# Reshaping an antibody Fv against a Burkholderia helix-turn-helix protein

The target is a helix-turn-helix domain-containing protein from Burkholderia.

Target sequence: MSLHHENLAWEIELPSVKKIVLLAIARAANLNNRECCPSVQHLAFKCGLSESAVRSGIEALVELGLLEVMKVPGKGRVYRVMLGVEQPA

Starting Fv, numbered sequentially along each chain: VH: QVQLVQSGGEVKKPGASVKVSCKASGYTFTVYQLSWVRQAPGQGLEWMGWIVPLNRKTNYEQKFQGRVTMTTDTSTGTAYMELRSLTSDDTAVYYCARFNPELEPFSDDDPRAVWGQGTTVTVSS VL: DIQLTQSPDSLAVSLGERATINCKSSQSVYNDFTEKNKLAWYQQKPGQPPKLLIYWASTRASGVPDRFSGSGSGTDFTLTISSLQAEDVAVYYCQQYFNLRYTFGGGTKVDIK

Co-folded model of the target and the binder:
């Protein structure tokens, strides 16, 4: 759980569905390795969204480079928060 | 009103470079992918790549890898596409486009796809 | 890369009749996480940029007339114009956005017979 990553997420202007999904994942992420593995059902509950809206929000955040996703056998999807990481063009 | 406005047409010689600009307005520039698509005369649409201004992440089509550079200036809301080592095969209309069906719009009137008016680049010897 | 093959290359249809355009992808564009087909259809009239008609294979974009519909799943997709109007004379393109790389079909020119 990390307030640091959540604070960074507040600074990004996003449409509401993507914003709340990013905030929930960023708060759940470990401070040191940036990773968490909340279920889509759990995120839907926390965000007050349908599972479909959560899934679409996650994919949009990946397309923006704000999240990375790794499938881990036995764990499902592991999310890595890519906030505070900037690459020169 | 969401708009993409492009720089004017250009005539270039083979071997030169061209840099086309695309000024965005009416939306949050940083958090949408912006694609470049070209269309040679009488031909179909050809995707060249996209850029995310927020973190400058790019994805180039393999054909253009090594010849294209996409950049942004977030202070002006402007995207640029530079194509190097031009040949006559690069004669086309070049479009910038914002189309991310997975991204919800900020408002009811924000379309899922927005295209610039196009920039004609002519490469002639 | 995912290749898209459109058929036919051109099509002539009488006013008020049905026009049917096919798009086949070299591999599935179905995203099992979002449960969406990542396939769009565009209309392009001469001298204009393309206009989005359909996304997610079958969802009509805002302001697009009801006569335009999309169908199909996986690798095989269809755009249908149920009653062709004069303003529908254009070139139609399918586009995939499945793998963070976008590709377009070769286009289908629709004319009035």
């Amino acid at each position: 759980m990390s307030l640091h990553h959540e604070n960074l997420a507040w600074e990004i202007e996003l449409p509401s569905v993507k914003k709340i999904v990013l905030l929930a994942i960023a708060r759940a992420a470990n401070l040191n390795n940036r990773e968490c593995c909340p279920s889509v059902q759990h995120l839907a509950f926390k965000c007050g969204l349908s599972e479909s809206a959560v899934r679409s929000g996650i994919e949009a955040l990946v397309e923006l480079g704000l999240l990375e996703v790794m499938k881990v056998p036995g764990k499902g999807r592991v999310y890595r928060v890519m906030l505070g990481v900037e690459q020169p063009a | 009103q969401v708009q993409l406005v492009q720089s004017g047409g250009e005539v270039k010689k083979p071997g030169a470079s061209v840099k086309v600009s695309c000024k965005a307005s009416g939306y949050t520039f940083t958090v949408y992918q912006l694609s470049w698509v070209r269309q040679a005369p009488g031909q179909g649409l050809e995707w060249m790549g996209w850029i995310v201004p927020l973190n400058r992440k790019t994805n180039y089509e393999q054909k253009f890898q090594g010849r294209v550079t996409m950049t942004t200036d977030t202070s002006t809301g402007t995207a640029y596409m530079e194509l190097r080592s031009l040949t006559s095969d690069d004669t086309a209309v070049y479009y910038c486009a914002r189309f991310n069906p997975e991204l919800e719009p900020f408002s009811d009137d924000d379309p899922r796809a927005v295209w610039g008016q196009g920039t004609t680049v002519t490469v002639s010897s | 890369d995912i290749q898209l093959t459109q058929s036919p290359d051109s099509l002539a249809v009488s006013l008020g009749e049905r026009a049917t355009i096919n798009c086949k992808s070299s591999q599935s564009v179905y995203n099992d996480f979002t449960e969406k087909n990542k396939l769009a259809w565009y209309q392009q009239k001469p001298g204009q940029p393309p206009k989005l008609l359909i996304y997610w294979a079958s969802t009509r974009a805002s302001g697009v007339p009801d006569r335009f519909s999309g169908s199909g799943s996986g690798t095989d997709f269809t755009l249908t114009i149920s009653s062709l109007q004069a303003e529908d004379v254009a070139v139609y393109y399918c586009q995939q956005y499945f793998n963070l790389r976008y590709t377009f079909g070769g286009g289908t020119k629709v004319d009035i017979k």

All structures here are computed models, and the binding outcomes drawn from them are predictions rather than measurements.

## Light CDR1 and heavy CDR3

The first design, heavy K57R + light T34I, is predicted to improve binding. Light I34 lies against target R55 and E59 as the threonine did, and its larger, nonpolar side chain may better cover their aliphatic stems. Heavy position 57 only grazes target G65 with either residue. Elsewhere, light K38 gains a salt bridge to target E59, while heavy N55 loses its hydrogen bond to the target L64 backbone. Neither swap can take sole credit, and both go into the running best.

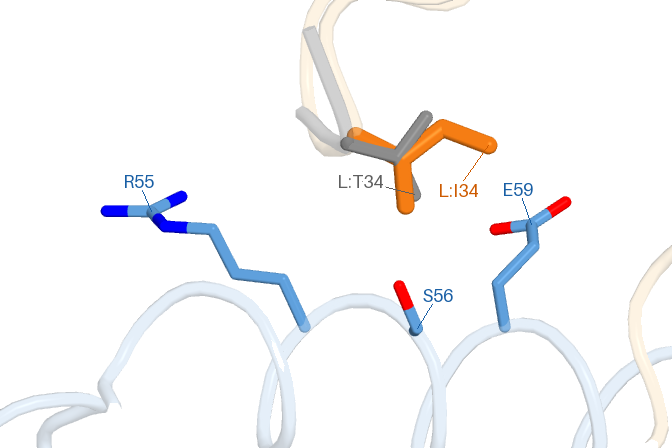
Light T34I beside target R55, S56 and E59, with the old side chain in gray, the new one in orange and target residues in blue. Throughout, dashed lines are the polar contacts of just the one model drawn; only those that persist from model to model count as bonds in the text.

Heavy V52I + heavy L103V + light D32N + light F33L is predicted to impair binding. The light F33 ring rests on target V40, R55, I58 and R77; leucine keeps most of this but no longer reaches V40. Heavy L103 meets target K18, A60 and L64, whereas the shorter valine has no lasting partner. Heavy I52 still touches target L64, and light position 32 stays peripheral. Lost nonpolar contact is a plausible cause, and the swaps are dropped.

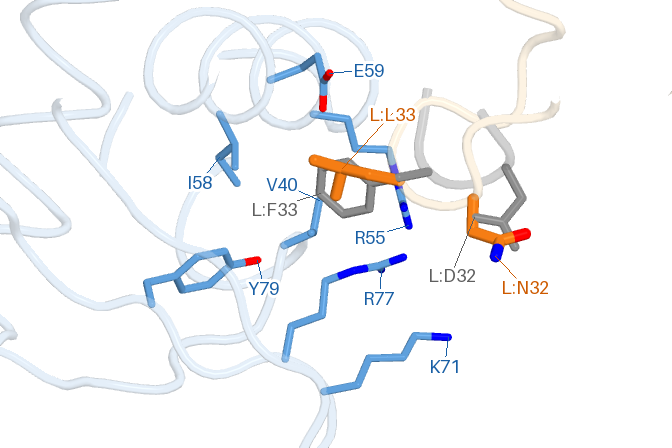
Light F33L and light D32N with target V40, R55, I58, E59, K71, R77 and Y79.

With heavy L103V + light L100R + light Y102F, predicted binding is essentially unchanged. Heavy V103 only brushes target K18 and A60, light R100 sits more loosely on target E63 than the leucine did, and light F102 loses the tyrosine's faint contact with that glutamate. Heavy N55 recovers its bond to the target backbone, which may compensate. Shortening heavy L103 thus seems tolerable, shifting suspicion for the previous result toward light F33L. The running best stays.

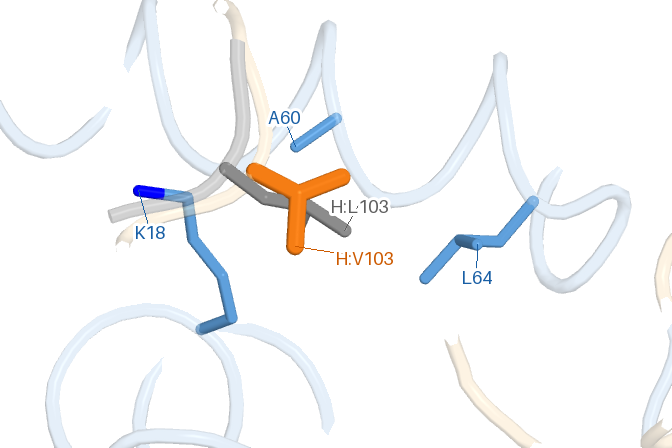
Heavy L103V with target K18, A60 and L64.

Heavy Y32L + heavy T58S + heavy L103F + light D32L is predicted to impair binding severely. Of the original residues, only heavy L103 makes substantial contact, so a rigid phenyl ring might crowd target K18, A60 and L64. The Fv cannot be placed reliably on the target, however, and that remains a guess. Nothing is kept.

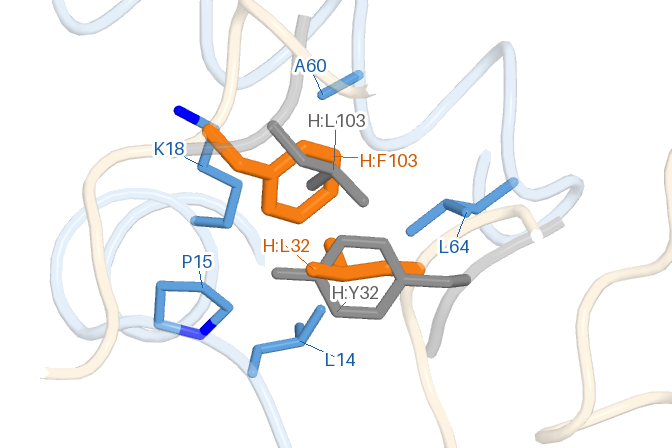
Heavy L103F and heavy Y32L with target L14, P15, K18, A60 and L64.

The next design, heavy R57N + light N31L + light F33W, is also predicted to impair binding greatly. Leucine cannot make the hydrogen bond that light N31 offers target E59, and tryptophan may be too bulky for the site holding light F33. Heavy R57 has little contact to lose at this stage. Again the modelled complex is too uncertain to show new contacts, and the running best stands.

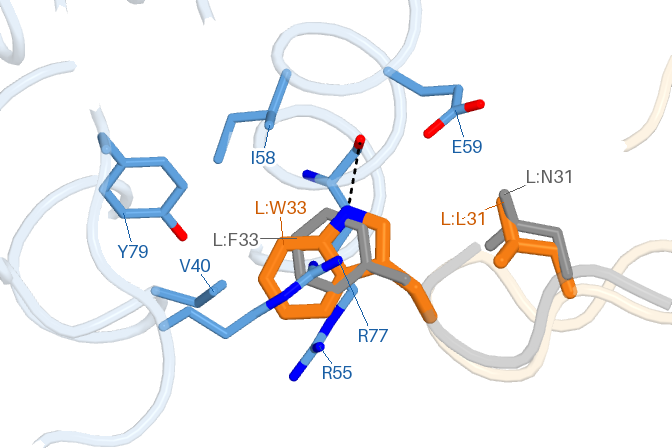
Light F33W and light N31L with target V40, R55, I58, E59, R77 and Y79.

## Around the target helix bearing E59 and E63

Heavy F106L + light K38R is predicted to impair binding. Light R38 forms salt bridges with target E59 and E63, where the lysine reached only E59. But heavy L106 gives up the phenylalanine's contact with target L14 and P15. That hydrophobic loss may outweigh an added charge pair, which has to compete with water. Both swaps are left behind.

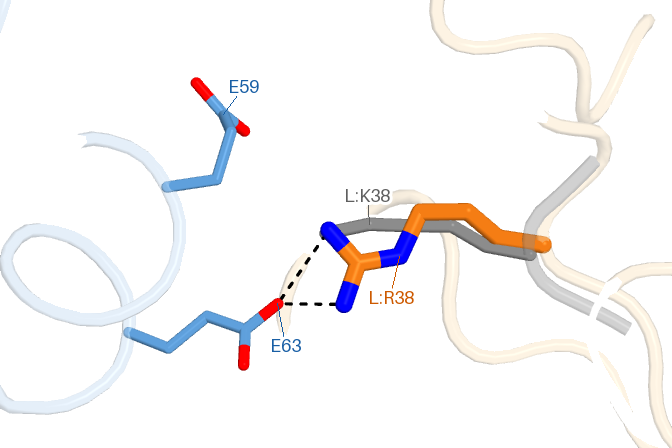
Light K38R with target E59 and E63.

For heavy V31S + heavy F106Y + light F33E + light Y102W, the prediction is sharply impaired binding. Light E33 forms a salt bridge with target R77 but abandons the ring's contacts with target V40, R55 and I58, probably a poor trade on a partly nonpolar surface. Heavy S31 adds a hydrogen bond to the target E13 backbone, heavy Y106 moves to target V17, and light W102 finds no stable partner. The whole Fv shifts, making blame hard to assign, and the design is set aside.

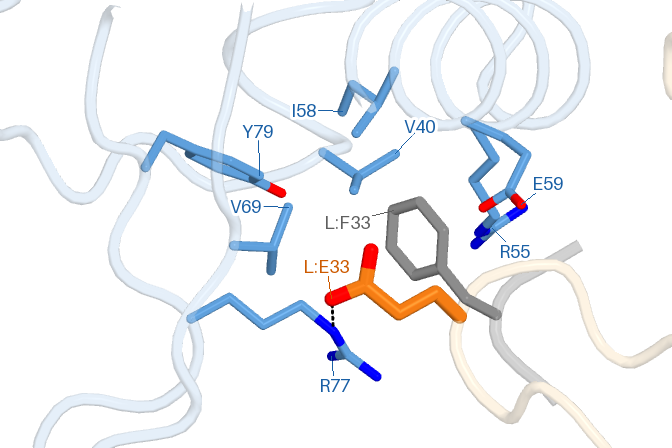
Light F33E with target V40, R55, I58, E59, V69, R77 and Y79.

Heavy Q33L + heavy D109E + light Y102R is predicted to improve binding. Light R102 turns a glancing contact with target E63 into a salt bridge. Heavy L33 gives up the glutamine's hydrogen bond to the backbone of that same residue and nestles against it instead. This pairing plausibly suits a glutamate, with its charged tip and nonpolar stem. Heavy position 109 makes no sustained contact before or after. All three swaps join the running best.

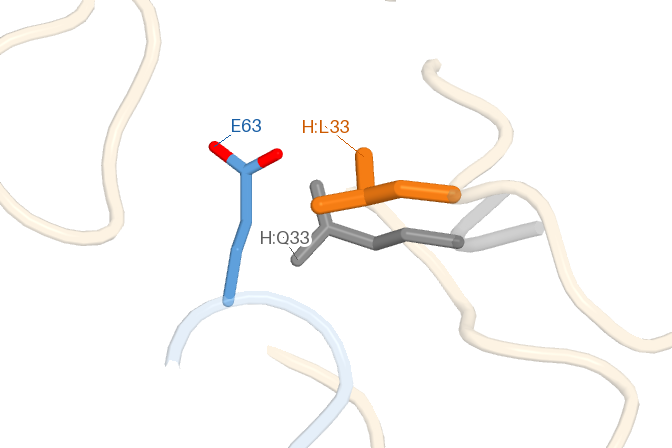
Heavy Q33L with target E63.

## The light CDR1 tip and the heavy loops

Heavy E104F + heavy F106L + light F33Y + light R102G is predicted to impair binding by a wide margin. Glycine at light 102 removes the salt bridge to target E63. Light Y33 gains a hydrogen bond to target Y79 but loses target V40 and the backbone hydrogen bond with target R55. Heavy F104 settles onto target V17 and A53, and heavy L106 onto target P15, apparently without making up the difference. The running best is unchanged.

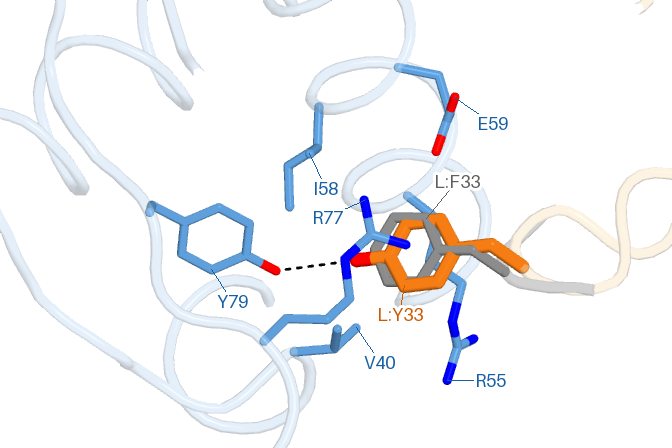
Light F33Y with target V40, R55, I58, E59, R77 and Y79.

Combining heavy E104Y + light F33Y + light I34A + light L100N impairs predicted binding. This time light Y33 keeps the phenylalanine's contacts while bonding to target Y79, so the tyrosine is not obviously at fault. Light I34A is a likelier cause, since alanine loses target R55 and scarcely reaches target E59. Heavy 104 and light 100 have marginal contact at most, before or after. None of these swaps is retained.

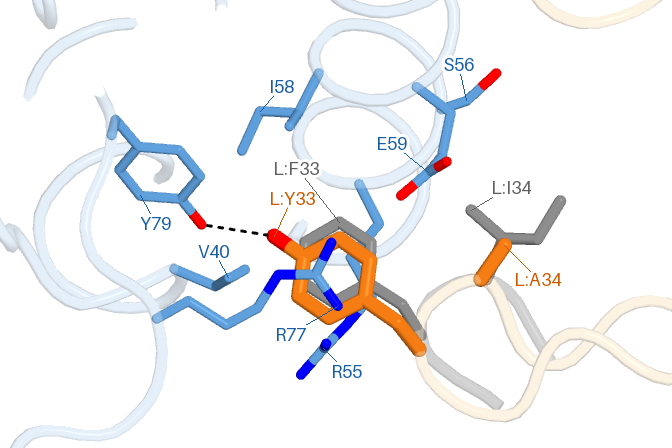
Light F33Y and light I34A with target V40, R55, S56, I58, E59, R77 and Y79.

Heavy T28L + heavy F99L + heavy L103P + light L100M is predicted to improve binding. Heavy L28 loses the threonine's hydrogen bond to target E13 but spreads across both E13 and L14. Flexible light M100 lies against target E63, which the leucine by now only skims. Better nonpolar coverage may explain the gain, even though light K38 loses its salt bridge to target E59. Heavy L103 has already lost its hold in the running best, and neither heavy P103 nor heavy L99 engages the target, so any effect from them is probably through loop shape. All four swaps are carried forward.

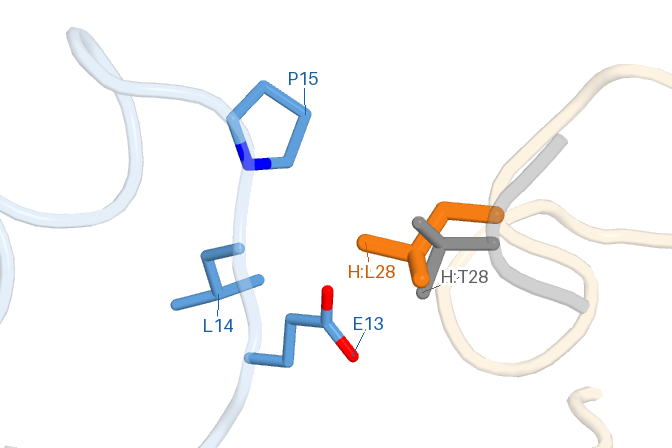
Heavy T28L with target E13, L14 and P15.

## Heavy CDR1 and CDR2

With heavy L33W + light D32F, binding is predicted to be badly impaired. Heavy L33 fits against target E63, whereas the tryptophan only grazes target E63 and L64, suggesting that the indole cannot settle into the same space. Light F32 loses the aspartate's faint contact with target K71, and heavy R57 comes away from target Q87. The design is discarded.

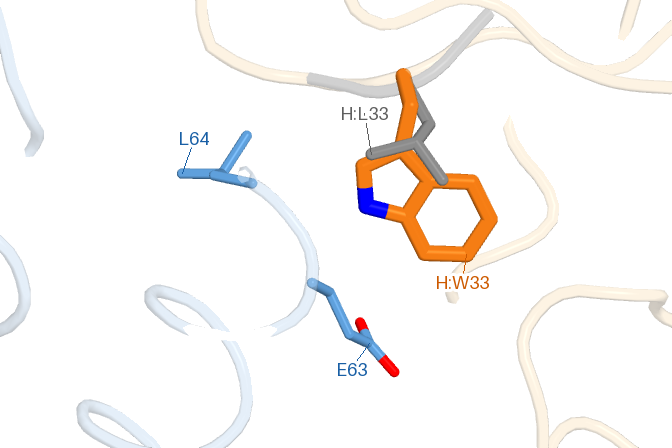
Heavy L33W with target E63 and L64.

Heavy R57Y + heavy E104Q is predicted to impair binding. In the running best, heavy R57 now donates hydrogen bonds to the backbone of target E63 and L64 and leans on target G65 and Q87. Tyrosine manages only a passing touch of target Q87 and P88. Heavy E104 now rests on target P15 and pairs with target K18, a salt bridge that neutral glutamine cannot make. Either loss could account for the result, and both original residues stay.

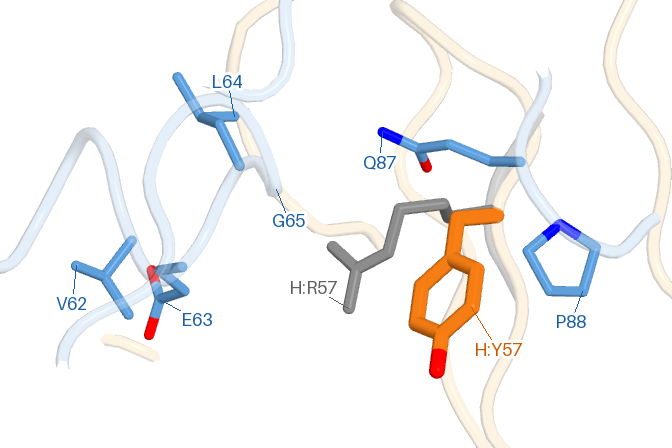
Heavy R57Y with target V62, E63, L64, G65, Q87 and P88.

## The CDR1 loops of both chains

Heavy Y32F + heavy L33Y + light N31R + light D32N is predicted to impair binding. Light R31 replaces a hydrogen bond to target E59 with a salt bridge, but heavy Y33 hardly reaches target E63, and light M100 loses its close fit there too. Position 32 of each chain makes faint contact at most. As with tryptophan, an aromatic ring at heavy 33 may disturb the arrangement around target E63. The running best holds.

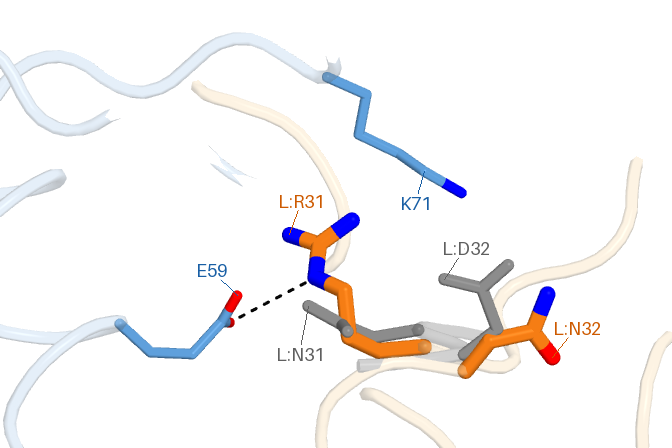
Light N31R and light D32N with target E59 and K71.

Heavy L28I + heavy P105G + heavy F106Y + light F33G is predicted to impair binding severely. Light G33 keeps the backbone hydrogen bond with target R55 but has no side chain to cover the surrounding patch, and light I34 slips off target E59. Heavy G105 and Y106 largely release target V17, while heavy I28 trades target L14 for P15. Lost packing on both chains is the likely cause, perhaps compounded by glycines loosening the loops. These swaps are not kept.

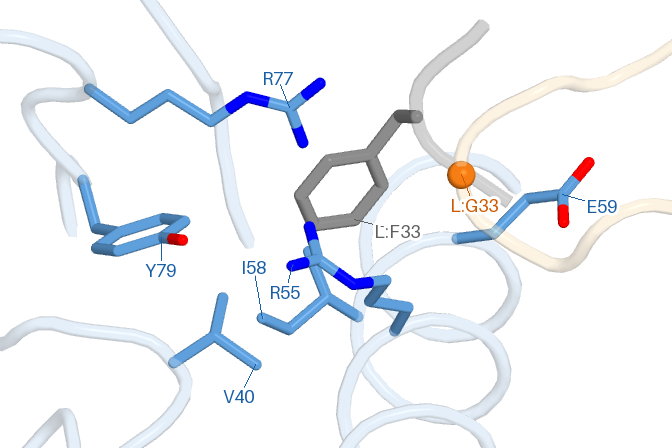
Light F33G with target V40, R55, I58, E59, R77 and Y79.

## The whole interface

The overall best design carries heavy T28L + Q33L + K57R + F99L + L103P + D109E and light T34I + L100M + Y102R. It is predicted to bind far better than the starting Fv, and its interface is modelled with confidence.

Final Fv: VH: QVQLVQSGGEVKKPGASVKVSCKASGYLFTVYLLSWVRQAPGQGLEWMGWIVPLNRRTNYEQKFQGRVTMTTDTSTGTAYMELRSLTSDDTAVYYCARLNPEPEPFSDEDPRAVWGQGTTVTVSS VL: DIQLTQSPDSLAVSLGERATINCKSSQSVYNDFIEKNKLAWYQQKPGQPPKLLIYWASTRASGVPDRFSGSGSGTDFTLTISSLQAEDVAVYYCQQYFNMRRTFGGGTKVDIK

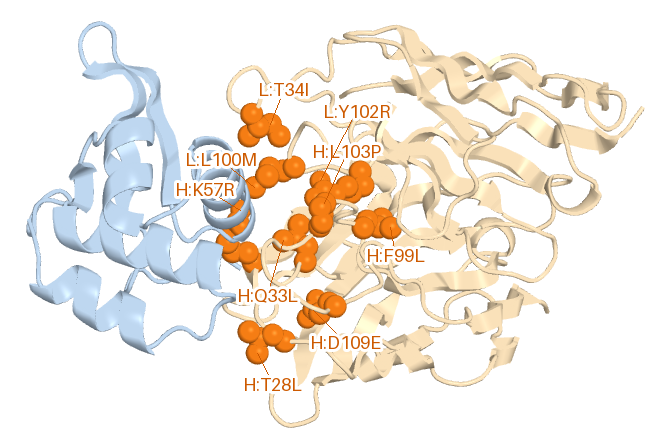
The final complex, with the target in pale blue, the binder in pale orange and side chains that differ from the start as orange spheres.

Because swaps always come in groups, the preferences at single positions are inferences. The predictions favor phenylalanine at light 33, covering target V40, R55, I58, E59 and R77, flanked by a substantial aliphatic residue at light 34 and a hydrogen-bond donor at light 31. Around target E63, they favor arginine at light 102 for the charge, with nonaromatic hydrophobic side chains at heavy 33 and light 100.

Across the rest of the heavy chain, they favor arginine at 57 to bond with the target backbone, an acid at 104 facing target K18, leucine at 28 over target E13 and L14, and proline and phenylalanine at 105 and 106 against target V17. They disfavor designs that shrink or charge light F33, put aromatic rings at heavy 33, introduce glycine at contact positions, or gain a salt bridge while giving up established nonpolar packing.